# Shaping a nanobody against a bacterial N-acetyl transferase

The target is a bacterial N-acetyl transferase, or possibly one domain of it.

Target sequence: MRDNDDGSGPERRGRRIGWPNKAYGTNERKRGNGMAYTYRPATEADVQALTDIYNAAVIEGGSSADTTPRTVEQRRAWLESHREPYAVFVTEADGDDGNREVVGFSALSVFYDRAGYDGVTDLAYYIAPGWRGRGVGTFTLSSLLDEARQRHMRKACGIIFADNAGSIALMRRFGFTQFGLMPAAATDSTGTMRDMSYWYLDL

Starting nanobody, 115 residues: QVQLVESGGGLVQAGGSLRLSCAASGFTFDPEAMYWYRQAPGKEREWVAAILVKKNRTEYADSVKGRFTISRDNAKNTVYLQMNSLKPEDTAVYYCYVYTLRTYWGQGTQVTVSA

Computed backbone of the complex, before any changes:
Amino acid sequence: MRDNDDGSGPERRGRRIGWPNKAYGTNERKRGNGMAYTYRPATEADVQALTDIYNAAVIEGGSSADTTPRTVEQRRAWLESHREPYAVFVTEADGDDGNREVVGFSALSVFYDRAGYDGVTDLAYYIAPGWRGRGVGTFTLSSLLDEARQRHMRKACGIIFADNAGSIALMRRFGFTQFGLMPAAATDSTGTMRDMSYWYLDL
Amino acid sequence: QVQLVESGGGLVQAGGSLRLSCAASGFTFDPEAMYWYRQAPGKEREWVAAILVKKNRTEYADSVKGRFTISRDNAKNTVYLQMNSLKPEDTAVYYCYVYTLRTYWGQGTQVTVSA
């Protein structure tokens, strides 16, 4: 499931072709407000932040098919379930007061548990509510795809509520191809039945 | 800097009521959402209620629906949690949590509900 951040922040419109694809350990990209983002693997110390960001999305509705907030133990188990080549990451922003803050998380998850699908990953990314529209989504998805390539994955998939305009805009911006639509596929925490769209990118 | 100060906790008999307050102070305060969480002894912190400010919506955990009401005083930058029909199971430290450009947690206020 994806957050409703379309990456429309300070990012320039006409520069999507040739979007920088830098290996990790590479430099943060500046944003219009001067904020720099960093990307790193999640650790046990991040479980509370992962839980809080995810539950904000669940409570708001429109980005996750989980209908109730998750416990920290459920999210710890979710983090621990990601074994190589699958992984969970956090996006951080450096504040003016010297504090680092987790402002998003993302994951390379198993797409479908059959060995023939090895190398196909289901993407997830979620952005903290106050950070939407500030380029965090674009930075996060770019970094996540770089990780998928470094791990030699074959395809990335997005499974996105069809009315999640921000996440769909990100799919199109990064060159994903829609390959399916399931009408009335799932509800969210608000009880709204929603259509599900299915997207892929060849890596 | 935004600071969050919770108040209004205390000891109350089952069936009673309390009103918690979370006052925000700082130079600029424009939240996206404000939340109440609680943590009982030996348990994980759990979500209680949310006010989605930009959407003008409130949401509640199933365990408190119909008994708790979250509200906001726009003029005072304060969020409230009105807790009615309190049960011993509501005993916890209650925390205010706010999303703006940064995340902020208060220090918590103790609520104890005696049988």

The site spans the target's helical stretch from Gln48 to Glu60, the segment from Ala128 to Trp131, a strand carrying Glu101, and nearby loops. Numbering runs sequentially along each chain, without an antibody scheme.

All structures and binding outcomes here are computed, and none has been measured. Each trial makes one or two replacements in the parent, the best nanobody so far.

## 1. Tyr99Glu

Is the Tyr99Glu variant predicted to bind more strongly or more weakly? Far more weakly.

In the parent, Tyr99 of CDR3 hydrogen-bonds to the backbone of target Asp52 and rests against Ala56, Ala128 and Pro129. The variant has no reliable pose. A negative charge probably sits badly between an aspartate and nonpolar side chains.

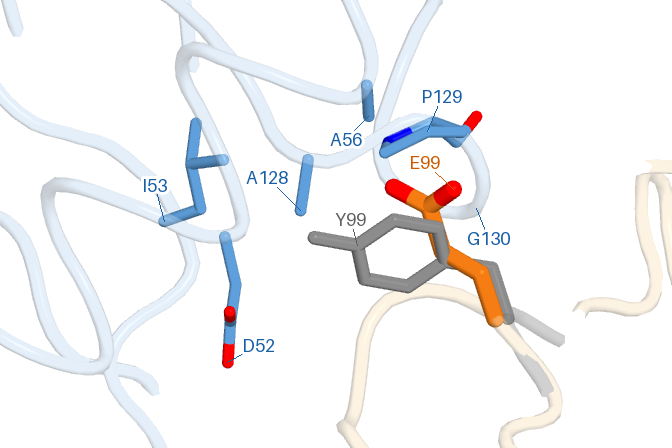
Tyr99Glu overlaid on the parent's pose near target Asp52 and Pro129, with the old side chain gray, the new one orange and target residues blue. Throughout, dashed lines are the polar contacts of just the one model drawn; only those that persist from model to model count as bonds in the text.

## 2. Ala50Ile and Tyr97Asp

Would Ala50Ile with Tyr97Asp be expected to raise or lower binding? Lower it sharply, most likely.

Ala50 in CDR2 only grazes target Ile59, as Tyr97 in CDR3 does target Asp52. The variant cannot be placed with confidence. Crowding by isoleucine or repulsion between the aspartates could be responsible.

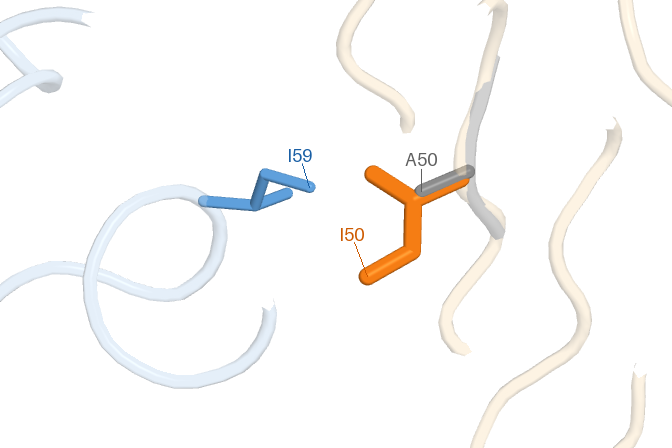
Ala50Ile overlaid on the parent's pose beside target Ile59.

## 3. Arg57Asp

Is the Arg57Asp variant expected to bind less well than the parent? Yes, weaker binding is predicted.

Arg57 in CDR2 hydrogen-bonds to the backbone of target Glu60. Aspartate cannot donate that bond and brings negative charge toward the glutamate, which may explain why no dependable pose emerges.

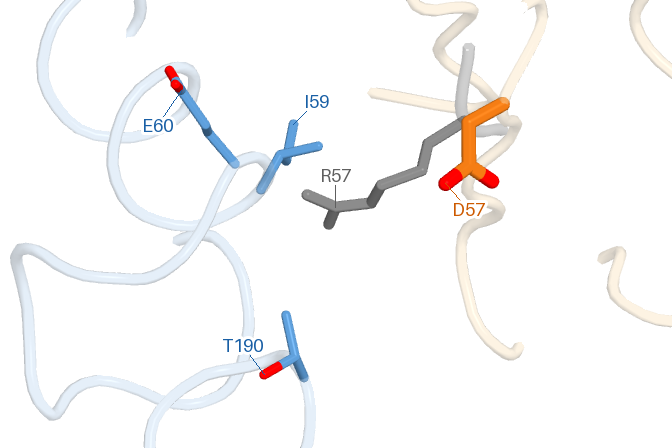
Arg57Asp overlaid on the parent's pose near target Ile59 and Glu60.

## 4. Tyr99Leu

Which word fits the predicted binding of Tyr99Leu, stronger or weaker? Weaker, by a wide margin.

Leucine is uncharged, yet this variant also lacks a reliable pose. Its short, branched side chain may fit poorly where tyrosine meets target Ala56, Ala128 and Pro129.

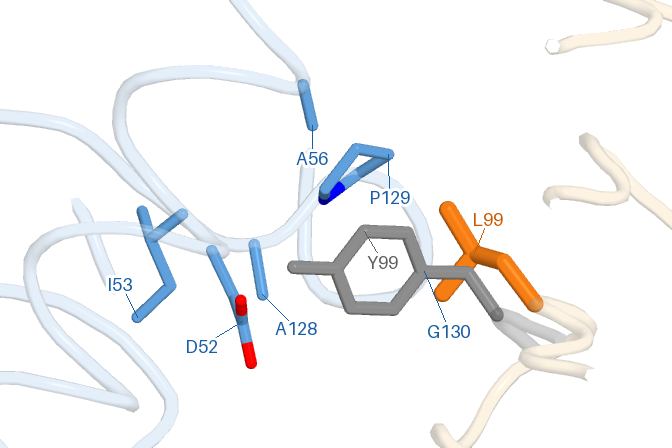
Tyr99Leu near target Asp52, Ala56 and Pro129.

## 5. Tyr99Met

Relative to the parent, should Tyr99Met raise or lower predicted binding? Raise it, most likely.

Methionine keeps only the packing against target Pro129 and gives up the hydrogen bond to Asp52, so the contacts do not explain the gain. Perhaps a flexible, unbranched nonpolar chain fits more easily than tyrosine or leucine. Met99 is carried forward.

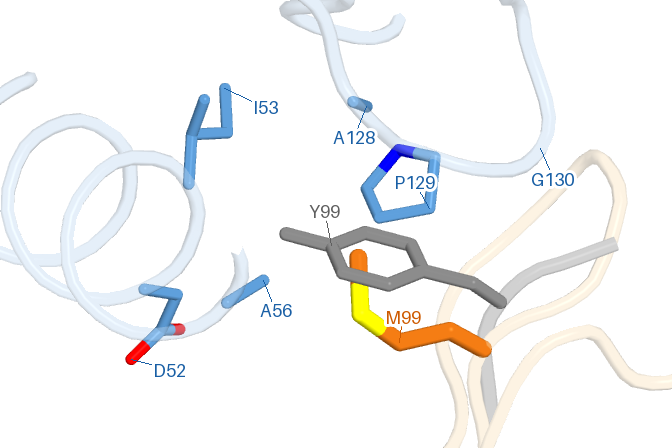
Tyr99Met near target Ala56, Ala128 and Pro129.

## 6. Ala33Phe and Thr103Phe

Would one expect Ala33Phe with Thr103Phe to bind less well than the parent? Yes, weaker binding is expected.

Ala33 in CDR1 has no steady contact, whereas Phe33 reaches target Ala56, Glu60 and Pro129. In CDR3, Phe103 meets target Asp52, Ile53 and Ala128 but loses the backbone hydrogen bond to Glu101. Binder Tyr97 gains a hydrogen bond to target Asp52. The added contacts evidently do not offset the cost, which could come from either ring.

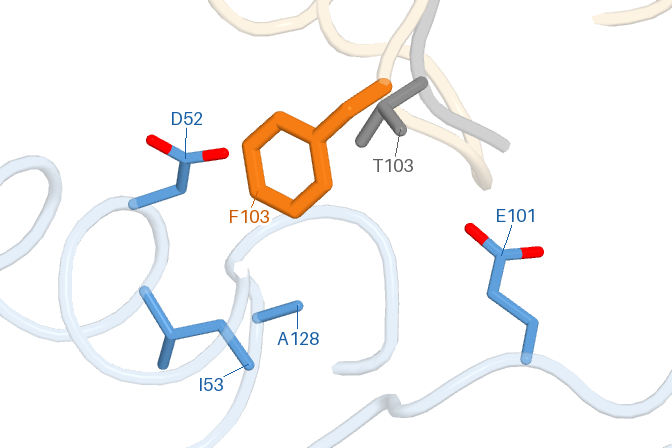
Thr103Phe among target Asp52, Ile53, Glu101 and Ala128.

## 7. Glu32Asp and Glu59Thr

Is predicted binding stronger or weaker with Glu32Asp and Glu59Thr? Neither; it is about equal.

Glu32 in CDR1 lies against target Pro129 and Gly130, and Glu59 in CDR2 against target Ile59. The shorter replacements only brush Pro129 and Ile59. Binder Met99 gains packing on target Asp52 and Ile53, perhaps compensating. The parent stays.

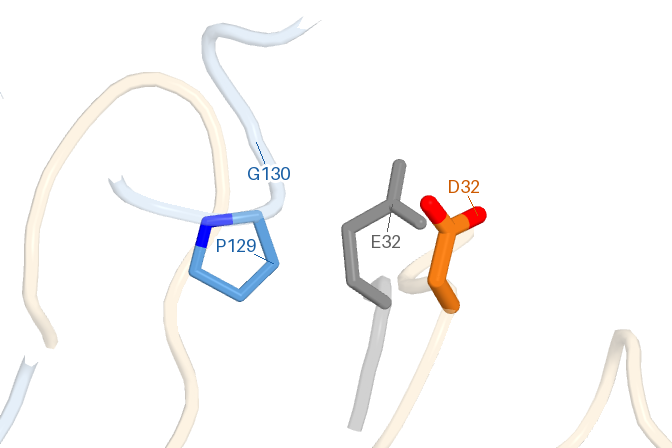
Glu32Asp beside target Pro129 and Gly130.

## 8. Tyr35Ser and Arg102Lys

Would Tyr35Ser with Arg102Lys be expected to raise or lower binding? Lower it greatly, most likely.

Tyr35 in CDR1 covers target Ile59, while Arg102 in CDR3 forms salt bridges with target Asp97 and Glu101. The variant's pose is uncertain. Serine removes the ring, and lysine keeps the charge but may bridge two acids less well. Either change could account for the drop.

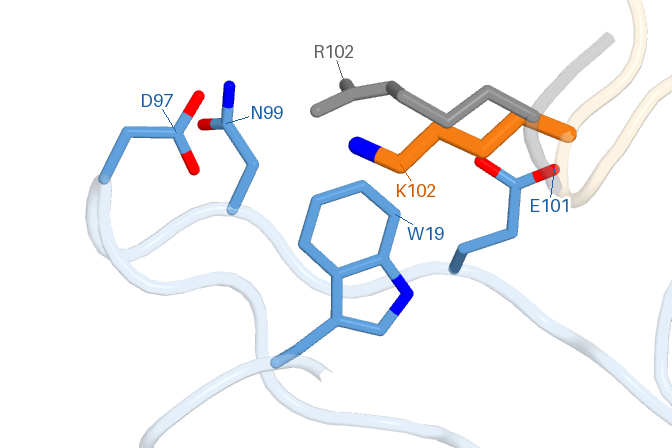
Arg102Lys overlaid on the parent's pose near target Asp97 and Glu101.

## 9. Glu32Ala and Glu59Met

Is Glu32Ala with Glu59Met expected to bind less well than the parent? Yes, much poorer binding is predicted.

The parent's glutamates lean on target Pro129, Gly130 and Ile59, and the variant has no convincing pose. An acidic and polar pair was tolerated in trial 7, so polarity may matter at one of these positions, though the contacts do not show why.

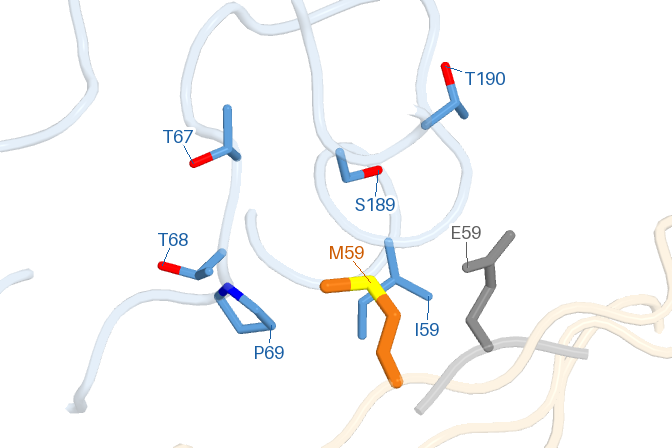
Glu59Met near target Ile59 and Pro69.

## 10. Leu52Ile and Tyr97Phe

Which describes the predicted binding of Leu52Ile with Tyr97Phe, stronger or weaker? Stronger.

In CDR2, Ile52 packs against target Glu60 just as leucine does. Phe97 settles against target Asp52, which tyrosine only skims. Removing the hydroxyl may let the ring sit closer, but neither replacement is tested alone. Both are carried forward.

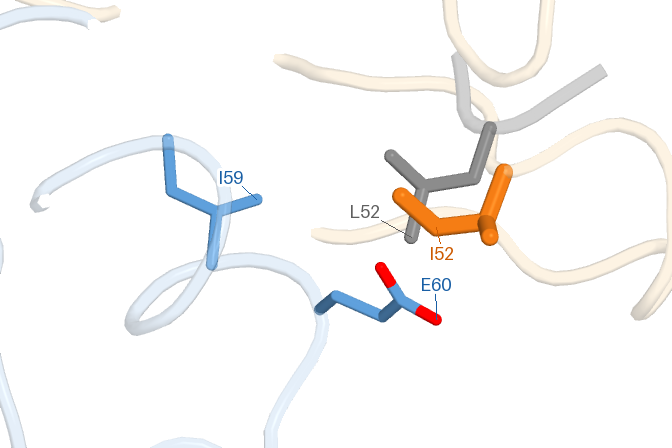
Leu52Ile beside target Ile59 and Glu60.

## 11. Glu32Asp and Thr103Phe

Should Glu32Asp with Thr103Phe raise or lower predicted binding? Lower it a great deal, most likely.

In the parent, Glu32 touches target Pro129 and the backbone of Thr103 bonds to target Glu101. The variant yields no trustworthy pose. Asp32 was tolerated in trial 7 and Phe103 appeared in the setback of trial 6, so suspicion falls on the ring, without proof.

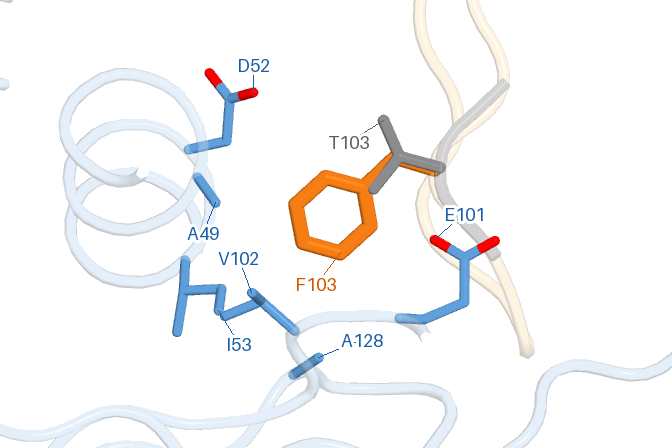
Thr103Phe near target Asp52, Glu101 and Ala128.

## 12. Ala33Phe

Would one expect Ala33Phe alone to bind less well than the parent? Yes, far weaker binding is expected.

Phe33 again reaches target Ala56, Glu60 and Pro129, where alanine makes no steady contact. These contacts do not explain the loss. The ring may be crowded by its neighbours in this parent.

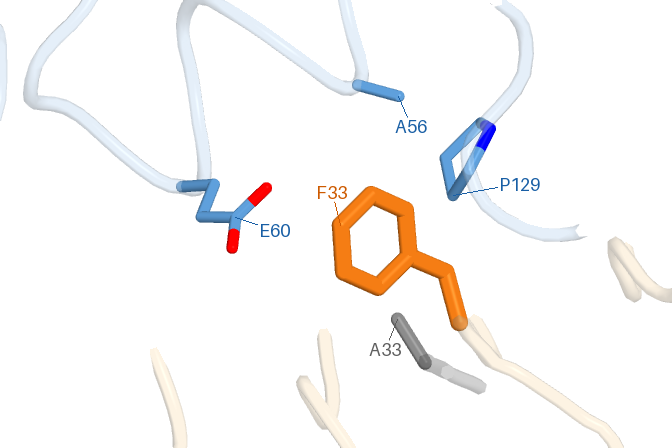
Ala33Phe against target Ala56, Glu60 and Pro129.

## 13. Thr103Arg

Is Thr103Arg predicted to make binding stronger or weaker? Stronger.

Arginine keeps the backbone hydrogen bond to target Glu101, adds salt bridges to Asp52 and Glu101, and lies along Ala49 and Asp52. A long, positive side chain seems well suited to spanning the two acids. Elsewhere, binder Phe29 reaches target Gly130, and binder Glu32 pairs with target Arg132. Arg103 is carried forward.

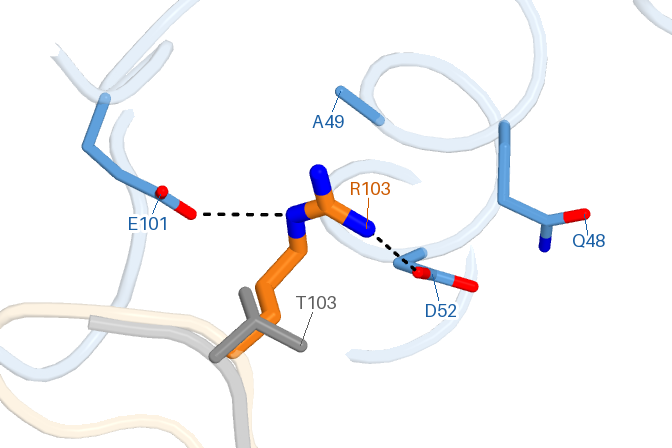
Thr103Arg among target Ala49, Asp52 and Glu101.

## 14. Thr100Gly

Would Thr100Gly be expected to raise or lower binding? Neither; it would likely leave binding about unchanged.

Thr100 in CDR3 only skims target Asp96, Gly130 and Trp131, and glycine still brushes the last two. Binder Met99 and Arg102 gain contacts while Phe29 loses one. The threonine side chain apparently contributes little, and the parent stays.

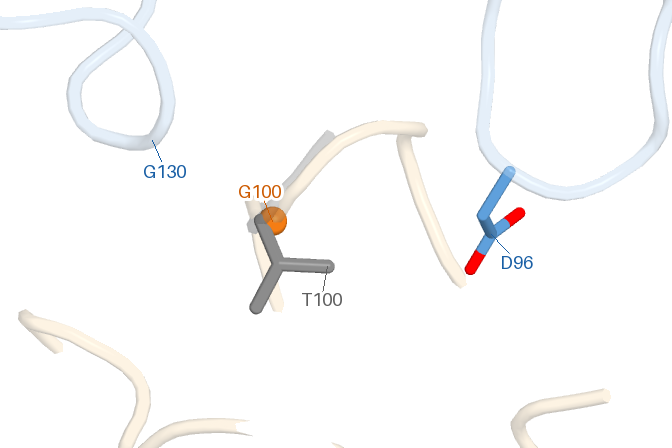
Thr100Gly near target Asp96 and Gly130.

## 15. Arg57His and Arg103Asn

Is Arg57His with Arg103Asn expected to bind less well than the parent? Yes, much weaker binding is predicted.

Arg57 bonds to the backbone of target Glu60, and Arg103 bridges target Asp52 and Glu101. With both replaced by shorter, largely neutral residues, no reliable pose is found. Lost reach and charge are plausible causes, in unknown shares.

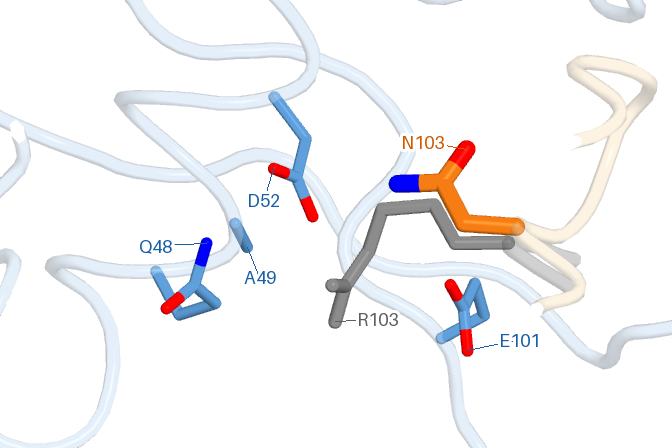
Arg103Asn overlaid on the parent's pose near target Asp52 and Glu101.

## 16. Thr100Ile

Which word suits the predicted binding of Thr100Ile, stronger or weaker? Neither; it is about equal.

Like threonine, isoleucine only grazes target Gly130 and Trp131, while binder Tyr104 gains contact with target Asp96. With glycine also tolerated, position 100 appears peripheral. The parent stays.

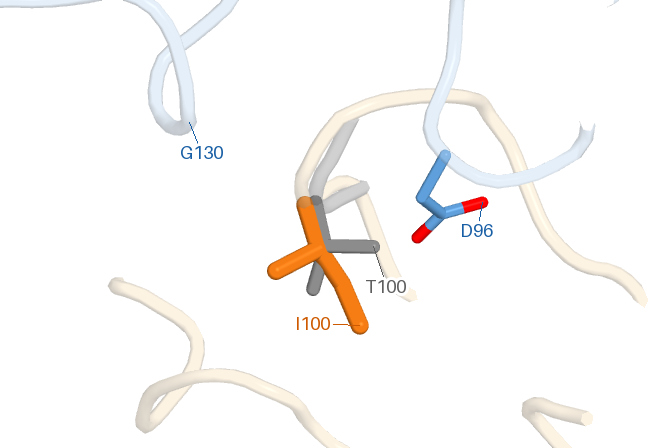
Thr100Ile near target Asp96 and Gly130.

## 17. Ala33Phe and Tyr35Phe

Relative to the parent, should Ala33Phe with Tyr35Phe raise or lower predicted binding? Raise it, most likely.

Phe33 makes its familiar contacts with target Ala56, Glu60 and Pro129. Phe35 keeps tyrosine's packing on target Ile59 and adds Ala56. Binder Arg57 gains a hydrogen bond to the backbone of target Ile59, while several contacts elsewhere shift and the salt bridge to target Arg132 disappears.

Removing the hydroxyl at position 35 may make room for Phe33, which fared badly in trial 12. However, the parent has since gained Arg103, and Tyr35Phe is not tested alone. Both replacements are carried forward.

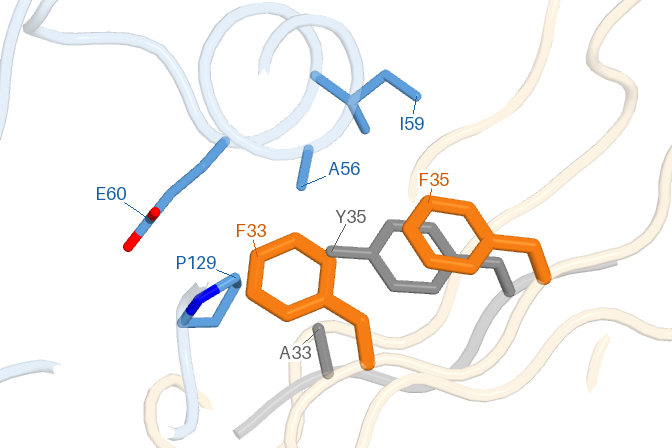
Tyr35Phe and Ala33Phe beside target Ala56, Ile59, Glu60 and Pro129.

## 18. Phe35Ser and Phe97Tyr

Would one expect Phe35Ser with Phe97Tyr to bind less well than the parent? Yes, far weaker binding is expected.

Ser35 loses the ring's hold on target Ala56 and Ile59, while Tyr97 still packs against target Asp52. Binder Phe33 trades target Glu60 and Pro129 for Ile59. The missing ring is the likelier cause, echoing trial 8, although neither trial isolates it.

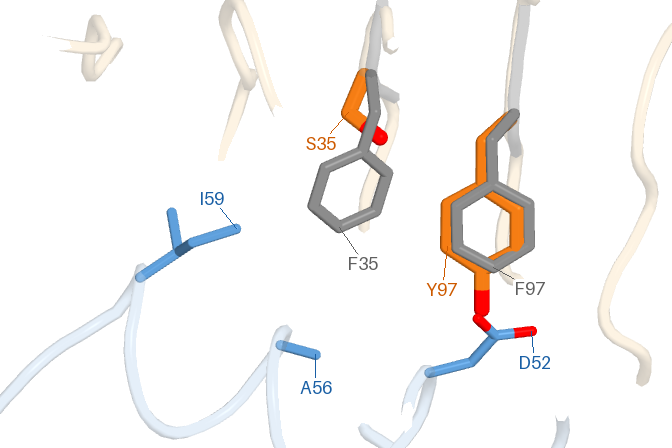
Phe35Ser and Phe97Tyr near target Asp52, Ala56 and Ile59.

## What this target wants

The best design comes from trial 17 and combines Ala33Phe, Tyr35Phe, Leu52Ile, Tyr97Phe, Tyr99Met and Thr103Arg. It has a confidently modelled interface and is predicted to bind far better than the starting nanobody.

Final sequence: QVQLVESGGGLVQAGGSLRLSCAASGFTFDPEFMFWYRQAPGKEREWVAAIIVKKNRTEYADSVKGRFTISRDNAKNTVYLQMNSLKPEDTAVYYCFVMTLRRYWGQGTQVTVSA

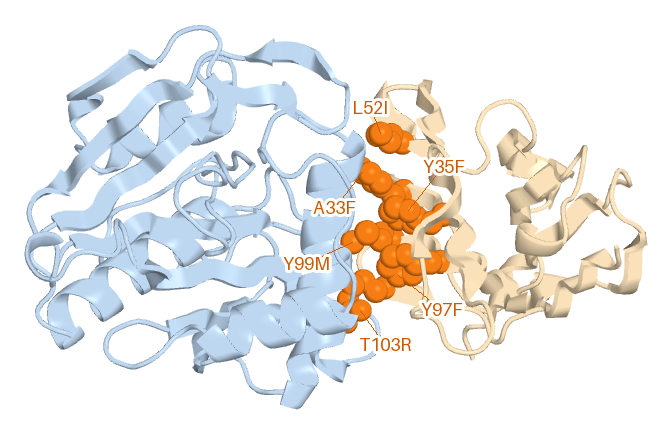
The final complex, with the target pale blue, the binder pale orange and side chains that differ from the start as orange spheres.

The predictions favor nonpolar cover over target Ile53, Ala56, Ile59 and Pro129, supplied by flexible Met99 and the paired rings Phe33 and Phe35. Binder Phe97 and Ile52 add packing on target Asp52 and Glu60. Framework Trp47, never varied, also covers target Ile59.

Around this patch, they favor long, positive side chains facing the target's acids. Binder Arg103 bridges Asp52 and Glu101, Arg102 bridges Asp97 and Glu101, and Lys55 and Arg57 engage Glu60. Position 100 tolerates both small and bulky residues.

The predictions argue against aspartate at binder position 57, glutamate or leucine at 99, and adding Phe33 alone beside Tyr35. On the weaker evidence of paired replacements, they also disfavor serine at 35, aspartate at 97, phenylalanine at 103, and making both 32 and 59 nonpolar.